Interviewer: What is the target, and where does the antibody sit?

Designer: It is a Corynebacterium protein containing an IrrE N-terminal-like domain. The antibody Fv covers a largely helical site, a hydrophobic patch bordered by charged residues and loops. All structures and outcomes here are computed predictions, plausible but unverified by measurement.

Interviewer: The target sequence is: MIDALIDVAEARGYQVRWHLGGPKAAWLPHQRAVTLRHGMSDADTLCALAHELGHAHYGDPPGCDPACEQRADRFAARLLISPVEYAAAERAYGPHAAHIAHELGVTVHLVHVWRTMTHIQITA

The starting antibody, numbered sequentially along each chain, is: VH: QVQLVQSGAEVKKPGSSVKVSCKASGYTPKFYFDHWVRQAPGQGLEWIGVIIPQFDVIAYNQKFKGRATITADKSTSTAYMELSSLRSEDTAVYYCARTEKTPKRSSYTLDVWGQGTLVTVSS VL: QIQLTQSPSSLSASVGDRVTITCSASSSVNDIYWYQQKPGKAPKAWIYKTDNLESGVPSRFSGSGSGTDYTLTISSLQPEDFATYYCQQYSSSRYTFGGGTKVEIK

Here is the predicted structure of the unmutated complex.
Amino acid sequence: MIDALIDVAEARGYQVRWHLGGPKAAWLPHQRAVTLRHGMSDADTLCALAHELGHAHYGDPPGCDPACEQRADRFAARLLISPVEYAAAERAYGPHAAHIAHELGVTVHLVHVWRTMTHIQITA
Amino acid sequence: QVQLVQSGAEVKKPGSSVKVSCKASGYTPKFYFDHWVRQAPGQGLEWIGVIIPQFDVIAYNQKFKGRATITADKSTSTAYMELSSLRSEDTAVYYCARTEKTPKRSSYTLDVWGQGTLVTVSS
Amino acid sequence: QIQLTQSPSSLSASVGDRVTITCSASSSVNDIYWYQQKPGKAPKAWIYKTDNLESGVPSRFSGSGSGTDYTLTISSLQPEDFATYYCQQYSSSRYTFGGGTKVEIK
Repeated sequence: MIDALIDVAEARGYQVRWHLGGPKAAWLPHQRAVTLRHGMSDADTLCALAHELGHAHYGDPPGCDPACEQRADRFAARLLISPVEYAAAERAYGPHAAHIAHELGVTVHLVHVWRTMTHIQITA
Repeated sequence: QVQLVQSGAEVKKPGSSVKVSCKASGYTPKFYFDHWVRQAPGQGLEWIGVIIPQFDVIAYNQKFKGRATITADKSTSTAYMELSSLRSEDTAVYYCARTEKTPKRSSYTLDVWGQGTLVTVSS
Repeated sequence: QIQLTQSPSSLSASVGDRVTITCSASSSVNDIYWYQQKPGKAPKAWIYKTDNLESGVPSRFSGSGSGTDYTLTISSLQPEDFATYYCQQYSSSRYTFGGGTKVEIK
């Protein structure tokens, strides 16, 4: 899935750049680039990439505020977590976020984000 | 399981256009690719193009670039393919198909197919 | 652009026969995907990523290959296996299909 998101980013005219050390990821709107730290787990890399593509989708400025960060998190959760797959994982492995995150191939943080969305979503 | 339901068969004259719809039902959105593929009578499968609605990314087979227009309406979960300047060689069954992406499955399979839409181009 | 050539274009075989279908790519690909299509029906996903059977596909089917040369094999042909089989590849957001191999009863 990481490769498919990189392909999507490049198709949108964004560069995906890798670096050693520093922040996990960043959205650099003036350069039309997303940056990723080398050496992260697949789940960390995937969730970080999806989050930065959320900033790109909304056209967020550099150093955006907590509401903008939350919107990017919700974009990533909606992209990577399906209600059907979540329900199946919860049924099979119980309600613990770490077990569900492992089964779905995402971070625990993103599972928590997704849970906040399901109590609000009635029609979407 | 997602289901793809396409619009009905159409009979068109040469030089006209056709717009085929593909409505998805029974799922919550995740990362996916919506493809269009056609099959002329007695012939093989021919890829027309793809839309990735979550990112507004569209790619076409070069053969159809300039004649094919692929769009999506996320509010109705419907993809569209419009083919202009129709010729008799465009007579085919037109399929929509979906590649679904999950964090655990890295695959480029056309997992789900619509029932097909017959477009007949005749004078 | 990568072209896929399937061979043979058609074949006739008896129930119980071993059948092999080939898919040759014009340049190296990472994986080949296979579809089964019966007359009047949409294709079905059959084998993904070269050698993985889709759910519900009988174990008599197998896929193999690497680089430019790939195969689909049916170890003992059954009446329900008479169909057309297509290979498919993905490269740079573009999909290519082979010309198809029609498997007919003899």

In the first trial, would heavy-chain K30->T be expected to bind better or worse than the start?

Designer: Far better, by prediction, so it becomes the current lead. In CDR-H1, lysine touches target S82 and forms a salt bridge with E85. Threonine gives up that bridge but nestles against target R78, L79 and S82, hydrogen-bonding to the L79 backbone. Heavy-chain Y27 also gains a hydrogen bond to target S82. The shorter side chain probably lets the loop settle closer.

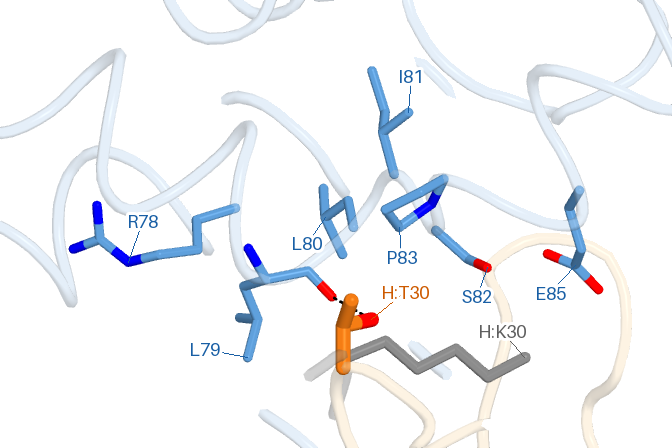
Heavy-chain K30->T beside target R78, L79, S82 and E85, with the old side chain gray, the new one orange and target residues blue. Dashes in these pictures mark polar contacts in a single prediction; the description keeps to bonds found in a majority of the models.

Interviewer: Is heavy-chain K104->I worth pursuing for binding?

Designer: Not on this lead, where predicted binding is far worse. This CDR-H3 lysine lies against target E103, L104 and G105 and hydrogen-bonds to the H102 backbone. The variant cannot be placed reliably, so the cause is uncertain.

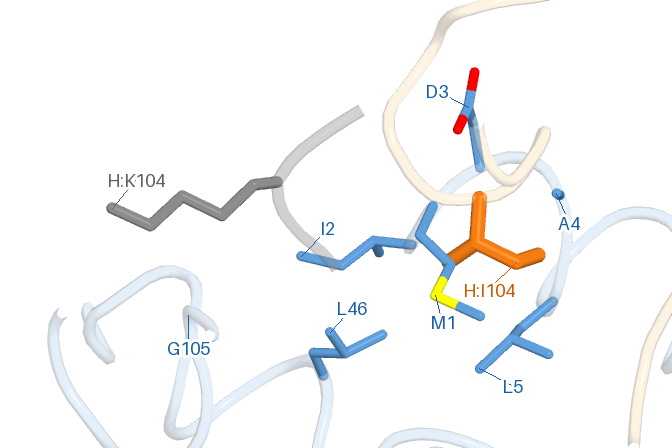
Heavy-chain K104->I laid onto the earlier pose, with target M1, L46 and G105.

Interviewer: In the model, does heavy-chain F55->Y tighten or loosen the complex?

Designer: It loosens the modelled complex greatly. This CDR-H2 phenylalanine sits among target L5, V8, L53, F75 and L79. Tyrosine yields no trustworthy pose, but burying a hydroxyl in such an oily pocket is plausibly costly.

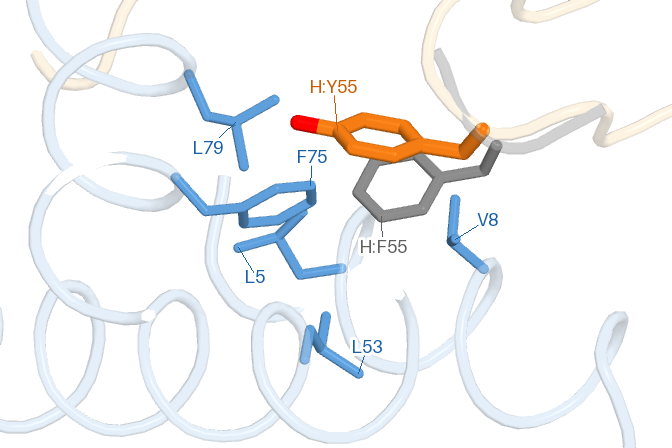
Heavy-chain F55->Y laid onto the earlier pose, among target L5, V8, L53, F75 and L79.

Interviewer: Does heavy-chain K104->G + light-chain S93->R leave predicted affinity intact?

Designer: No, predicted affinity drops sharply. Glycine removes the side chain lying along target E103 to G105, while arginine adds bulk and charge where the CDR-L3 serine only grazes target D7. With two edits and no dependable pose, neither can be singled out.

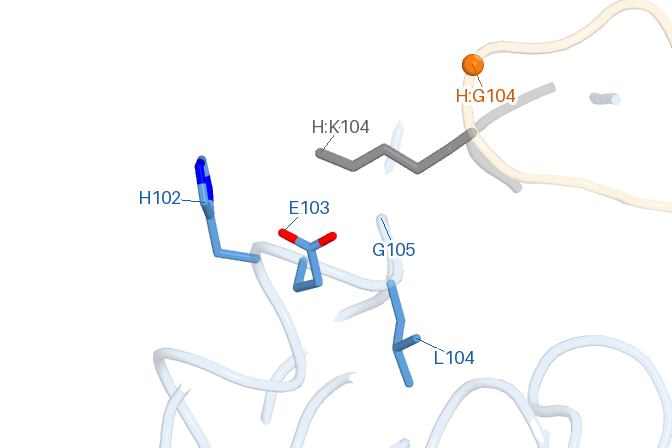
Heavy-chain K104->G laid onto the earlier pose, beside target H102 to G105.

Interviewer: Any binding benefit from heavy-chain Q54->V?

Designer: Yes, a predicted benefit, and the edit joins the current lead. Glutamine makes no lasting contact from this CDR-H2 position, whereas valine meets target F75 and L79, probably extending the hydrophobic cover beside heavy-chain F55. Nearby, heavy-chain T30 shifts its hydrogen bond to the backbone of target R78.

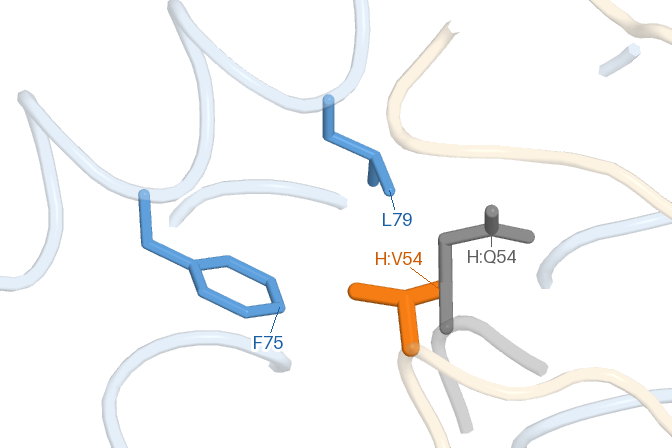
Heavy-chain Q54->V beside target F75 and L79.

Interviewer: Would heavy-chain K101->F bind better or worse than the current lead?

Designer: Neither; predicted binding is about the same, so the lead stays. In CDR-H3, lysine touches target A4, and phenylalanine reaches M1 too. However, heavy-chain T102 loses its hydrogen bond to target E85, and heavy-chain K104 its salt bridge to target E103. Gains and losses may cancel.

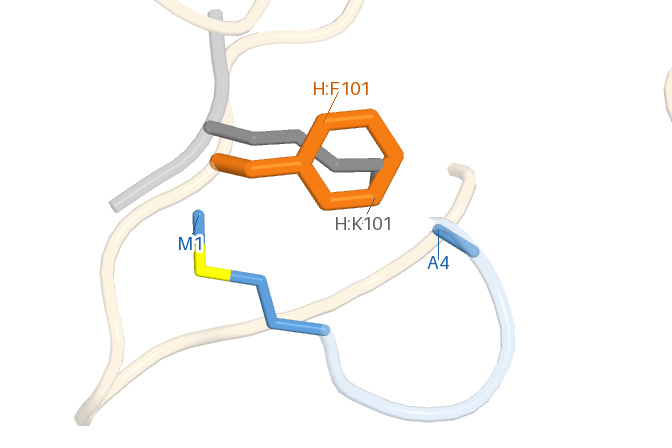
Heavy-chain K101->F beside target M1 and A4.

Interviewer: Is heavy-chain P103->A + light-chain S93->Y worth pursuing?

Designer: Not for binding, which is predicted to be essentially unchanged. The CDR-H3 proline contacts target M1, L46, L80 and G105. Alanine keeps only L80, adding a backbone-to-backbone hydrogen bond there. Tyrosine rests on target D7 and A11, where serine hardly reaches D7. One edit may offset the other, and neither is kept.

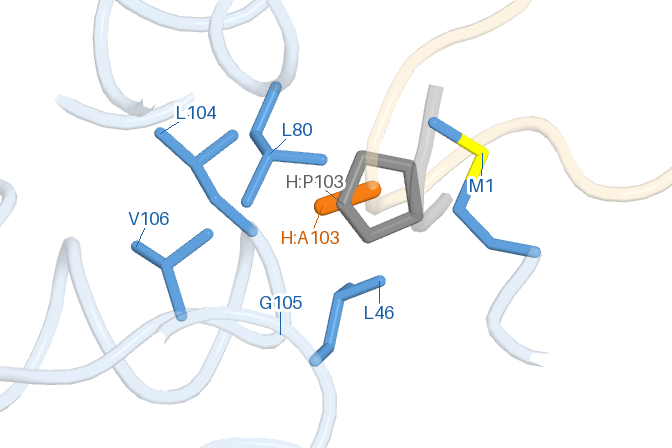
Heavy-chain P103->A among target M1, L46, L80 and G105.

Interviewer: Does heavy-chain V57->M tighten or loosen the modelled complex?

Designer: The prediction is a much looser complex. In CDR-H2, valine rests against target A11 and R12, while methionine contacts V8 and A11. Heavy-chain V54 loses target F75, and heavy-chain F55 loses target L53, suggesting that the longer side chain unseats its neighbours from the hydrophobic patch.

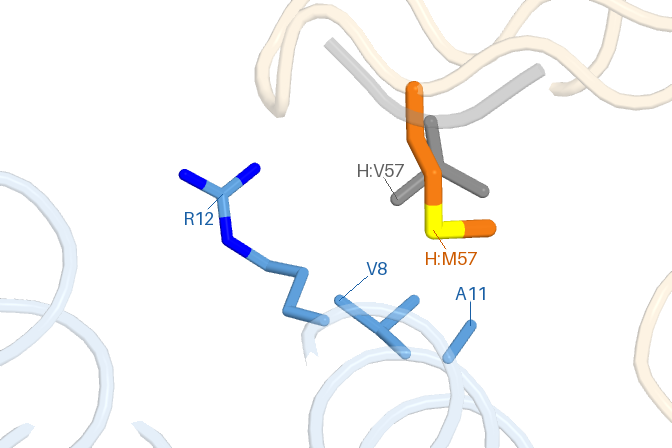
Heavy-chain V57->M beside target V8, A11 and R12.

Interviewer: Does heavy-chain D111->E leave affinity intact?

Designer: Yes, computed affinity is intact, and the lead stands. Neither acid makes sustained contact with the target from this CDR-H3 position, which is probably why the extra length matters little.

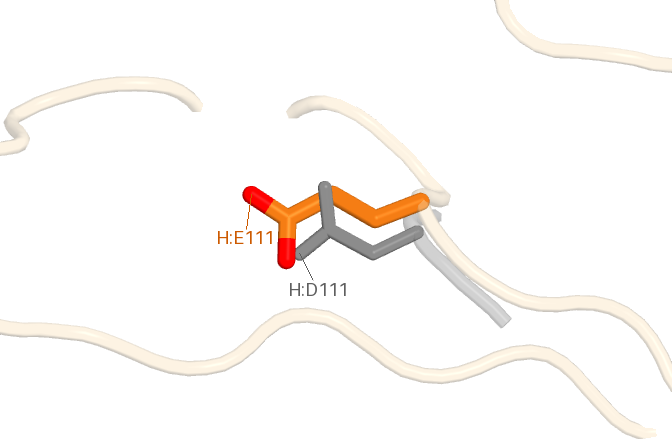
Heavy-chain D111->E, with no target residue close enough to draw.

Interviewer: Any binding benefit from heavy-chain Y108->T + light-chain Y90->F?

Designer: None; the pair is a predicted liability. The heavy-chain tyrosine lies on target A4 and hydrogen-bonds to its backbone, while the light-chain tyrosine hydrogen-bonds to target D7. Neither replacement holds a contact. Threonine presumably lacks the reach, and phenylalanine lacks the hydroxyl, but their separate costs are unknown.

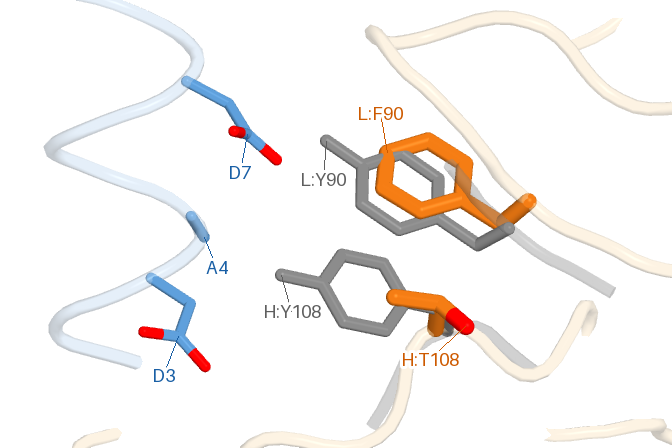
Heavy-chain Y108->T + light-chain Y90->F beside target D3, A4 and D7.

Interviewer: Would heavy-chain K104->H bind better or worse than the current lead?

Designer: Worse, the model predicts. In this lead, lysine touches target E85 and forms a salt bridge with E103. Histidine instead meets target L104 and G105 and hydrogen-bonds to the E103 and G105 backbones. Heavy-chain T102 also loses its bond to target E85. The new contacts apparently fail to repay the losses.

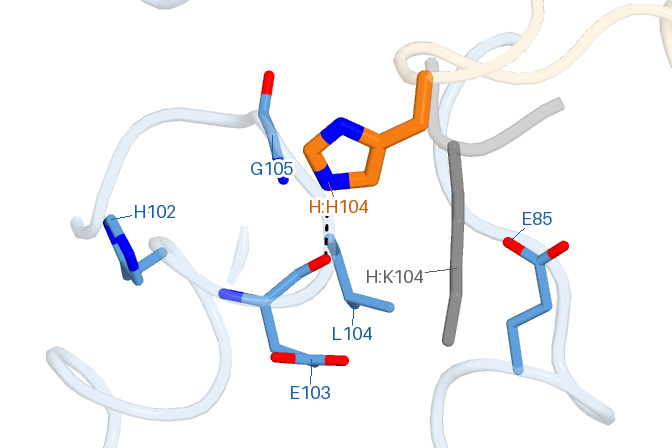
Heavy-chain K104->H beside target E85, E103, L104 and G105.

Interviewer: Is heavy-chain K104->I + light-chain S93->L worth pursuing?

Designer: Yes, it is predicted to bind better, and both edits enter the current lead. Isoleucine gives up the salt bridge to target E103 and fits against E85 and L104. Leucine leans on target D7, which serine only brushes. Added packing may help, but the same isoleucine fares far worse alone on the earlier lead. Both light-chain L93 and heavy-chain V54 are new since then, so no single edit earns the credit.

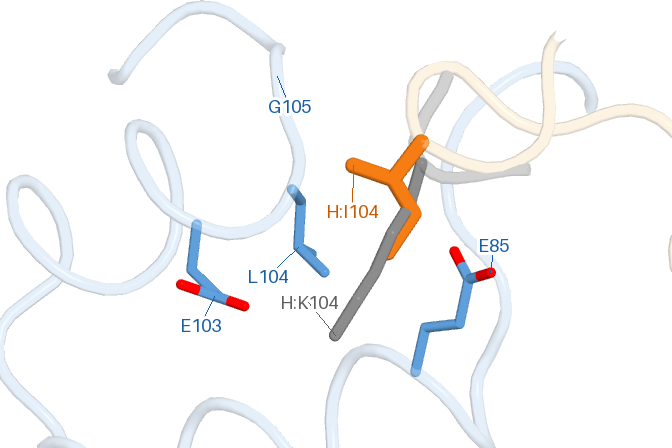
Heavy-chain K104->I beside target E85, E103, L104 and G105.

Interviewer: Does heavy-chain V54->I + S106->D tighten or loosen the complex?

Designer: Neither; the modelled complex is about as tight, so the lead stays. Valine now touches only target L79, and isoleucine adds F75. In CDR-H3, aspartate hydrogen-bonds to the backbone of target M1, which serine scarcely meets. The contacts do not explain why these additions bring no gain.

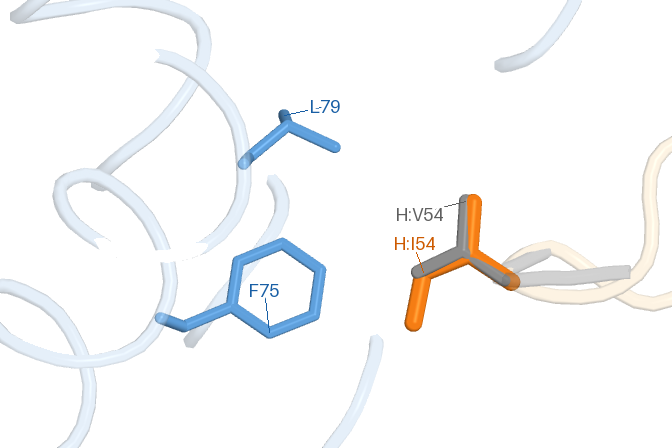
Heavy-chain V54->I beside target F75 and L79.

Interviewer: Does heavy-chain T30->Y leave affinity intact?

Designer: Yes, expected affinity holds, though threonine stays in the lead. Tyrosine loses the hydrogen bond to the target R78 backbone but still contacts R78 and L79. It also reaches target F75, as does heavy-chain V54. Since a large ring is tolerated, fitting against this helix seems to matter more than being short.

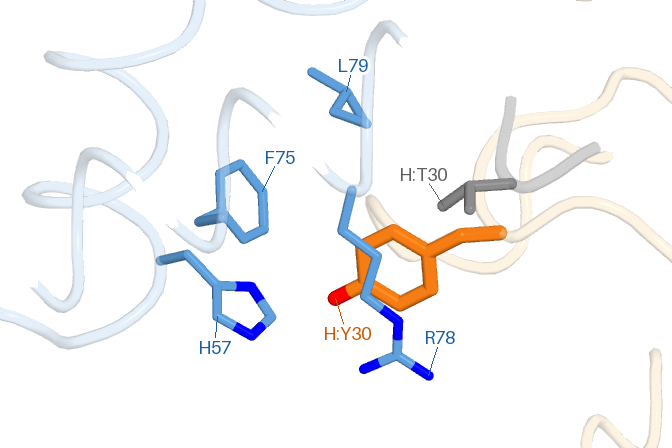
Heavy-chain T30->Y beside target H57, F75, R78 and L79.

Interviewer: Any binding benefit from heavy-chain T102->S + S106->M?

Designer: None; it is a large predicted liability. Serine keeps threonine's hydrogen bond to target E85 and adds another through its backbone, while methionine makes fuller contact with target M1. Heavy-chain Y27 does lose target V84, but the contacts do not account for so large a drop.

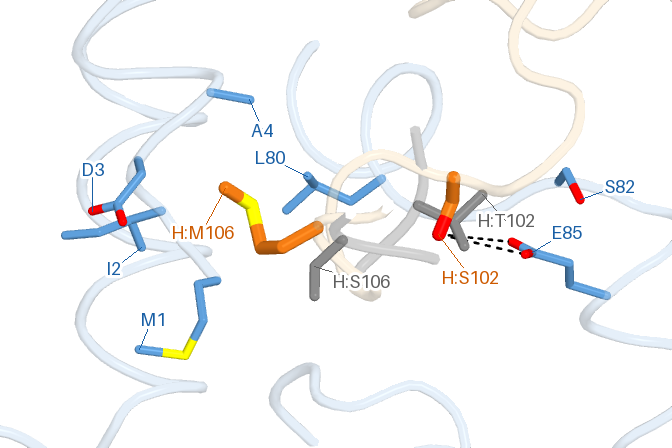
Heavy-chain T102->S + S106->M near target M1, S82 and E85.

Interviewer: Would heavy-chain K101->F + Y108->F bind better or worse than the current lead?

Designer: About the same, by prediction, and neither edit is kept. Heavy-chain F101 settles on target M1 and A4, which lysine now only skims. Heavy-chain F108 stays against target A4 but loses the hydrogen bond to its backbone. Either that bond is dispensable or the added packing compensates.

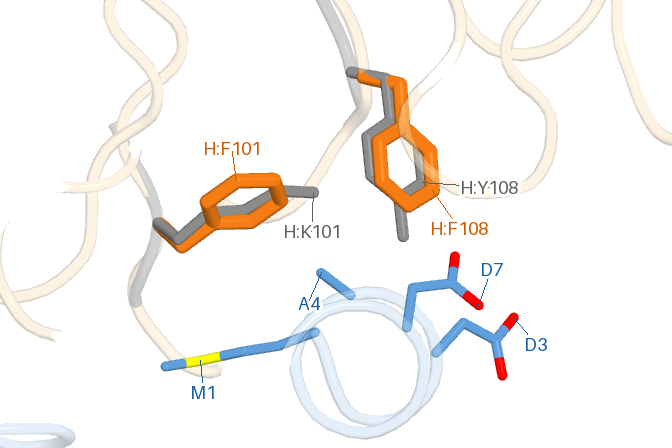
Heavy-chain K101->F + Y108->F near target M1, D3, A4 and D7.

Interviewer: Which design comes out best overall?

Designer: The one carrying heavy-chain K30->T + Q54->V + K104->I and light-chain S93->L. It is predicted to bind far better than the start, with a confidently modelled interface. Its sequence is: VH: QVQLVQSGAEVKKPGSSVKVSCKASGYTPTFYFDHWVRQAPGQGLEWIGVIIPVFDVIAYNQKFKGRATITADKSTSTAYMELSSLRSEDTAVYYCARTEKTPIRSSYTLDVWGQGTLVTVSS VL: QIQLTQSPSSLSASVGDRVTITCSASSSVNDIYWYQQKPGKAPKAWIYKTDNLESGVPSRFSGSGSGTDYTLTISSLQPEDFATYYCQQYSSLRYTFGGGTKVEIK

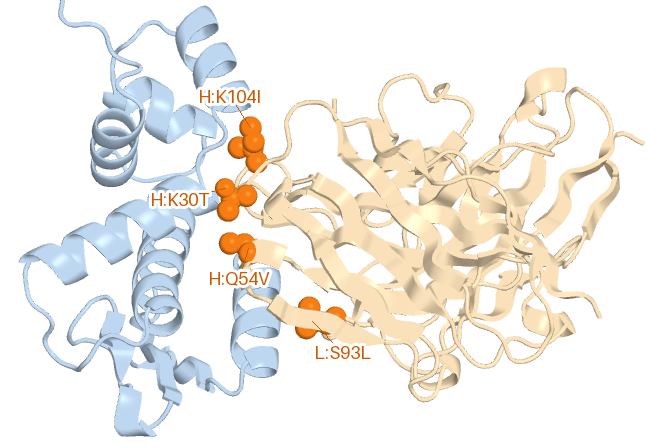
The whole final complex, with the target pale blue, the binder pale orange and side chains that differ from the start as orange spheres.

Interviewer: What does this target want from a binder?

Designer: The predictions favor a hydrophobic centre, with heavy-chain F31 and F55 covering target L5, V8 and L79. Beside them, they favor valine or isoleucine at heavy-chain 54, a compact valine at 57, and threonine or tyrosine at 30 to fit against target R78 and L79.

Around that centre, the favored design hydrogen-bonds from heavy-chain T102 to target E85 and from light-chain Y90 to target D7, with an aromatic ring at heavy-chain 108 over target A4. Heavy-chain 104 depends on context: isoleucine is favored only in the design that also has light-chain L93 and heavy-chain V54, so those are best kept together.

The predictions argue against a hydroxyl on the heavy-chain F55 ring, methionine at heavy-chain 57 and histidine at heavy-chain 104. They also disfavor the pairs heavy-chain K104->G + light-chain S93->R, heavy-chain Y108->T + light-chain Y90->F, and heavy-chain T102->S + S106->M. Extra contacts around target M1 bring no predicted gain in these variants, so preserving the fit on the hydrophobic patch looks like the higher priority.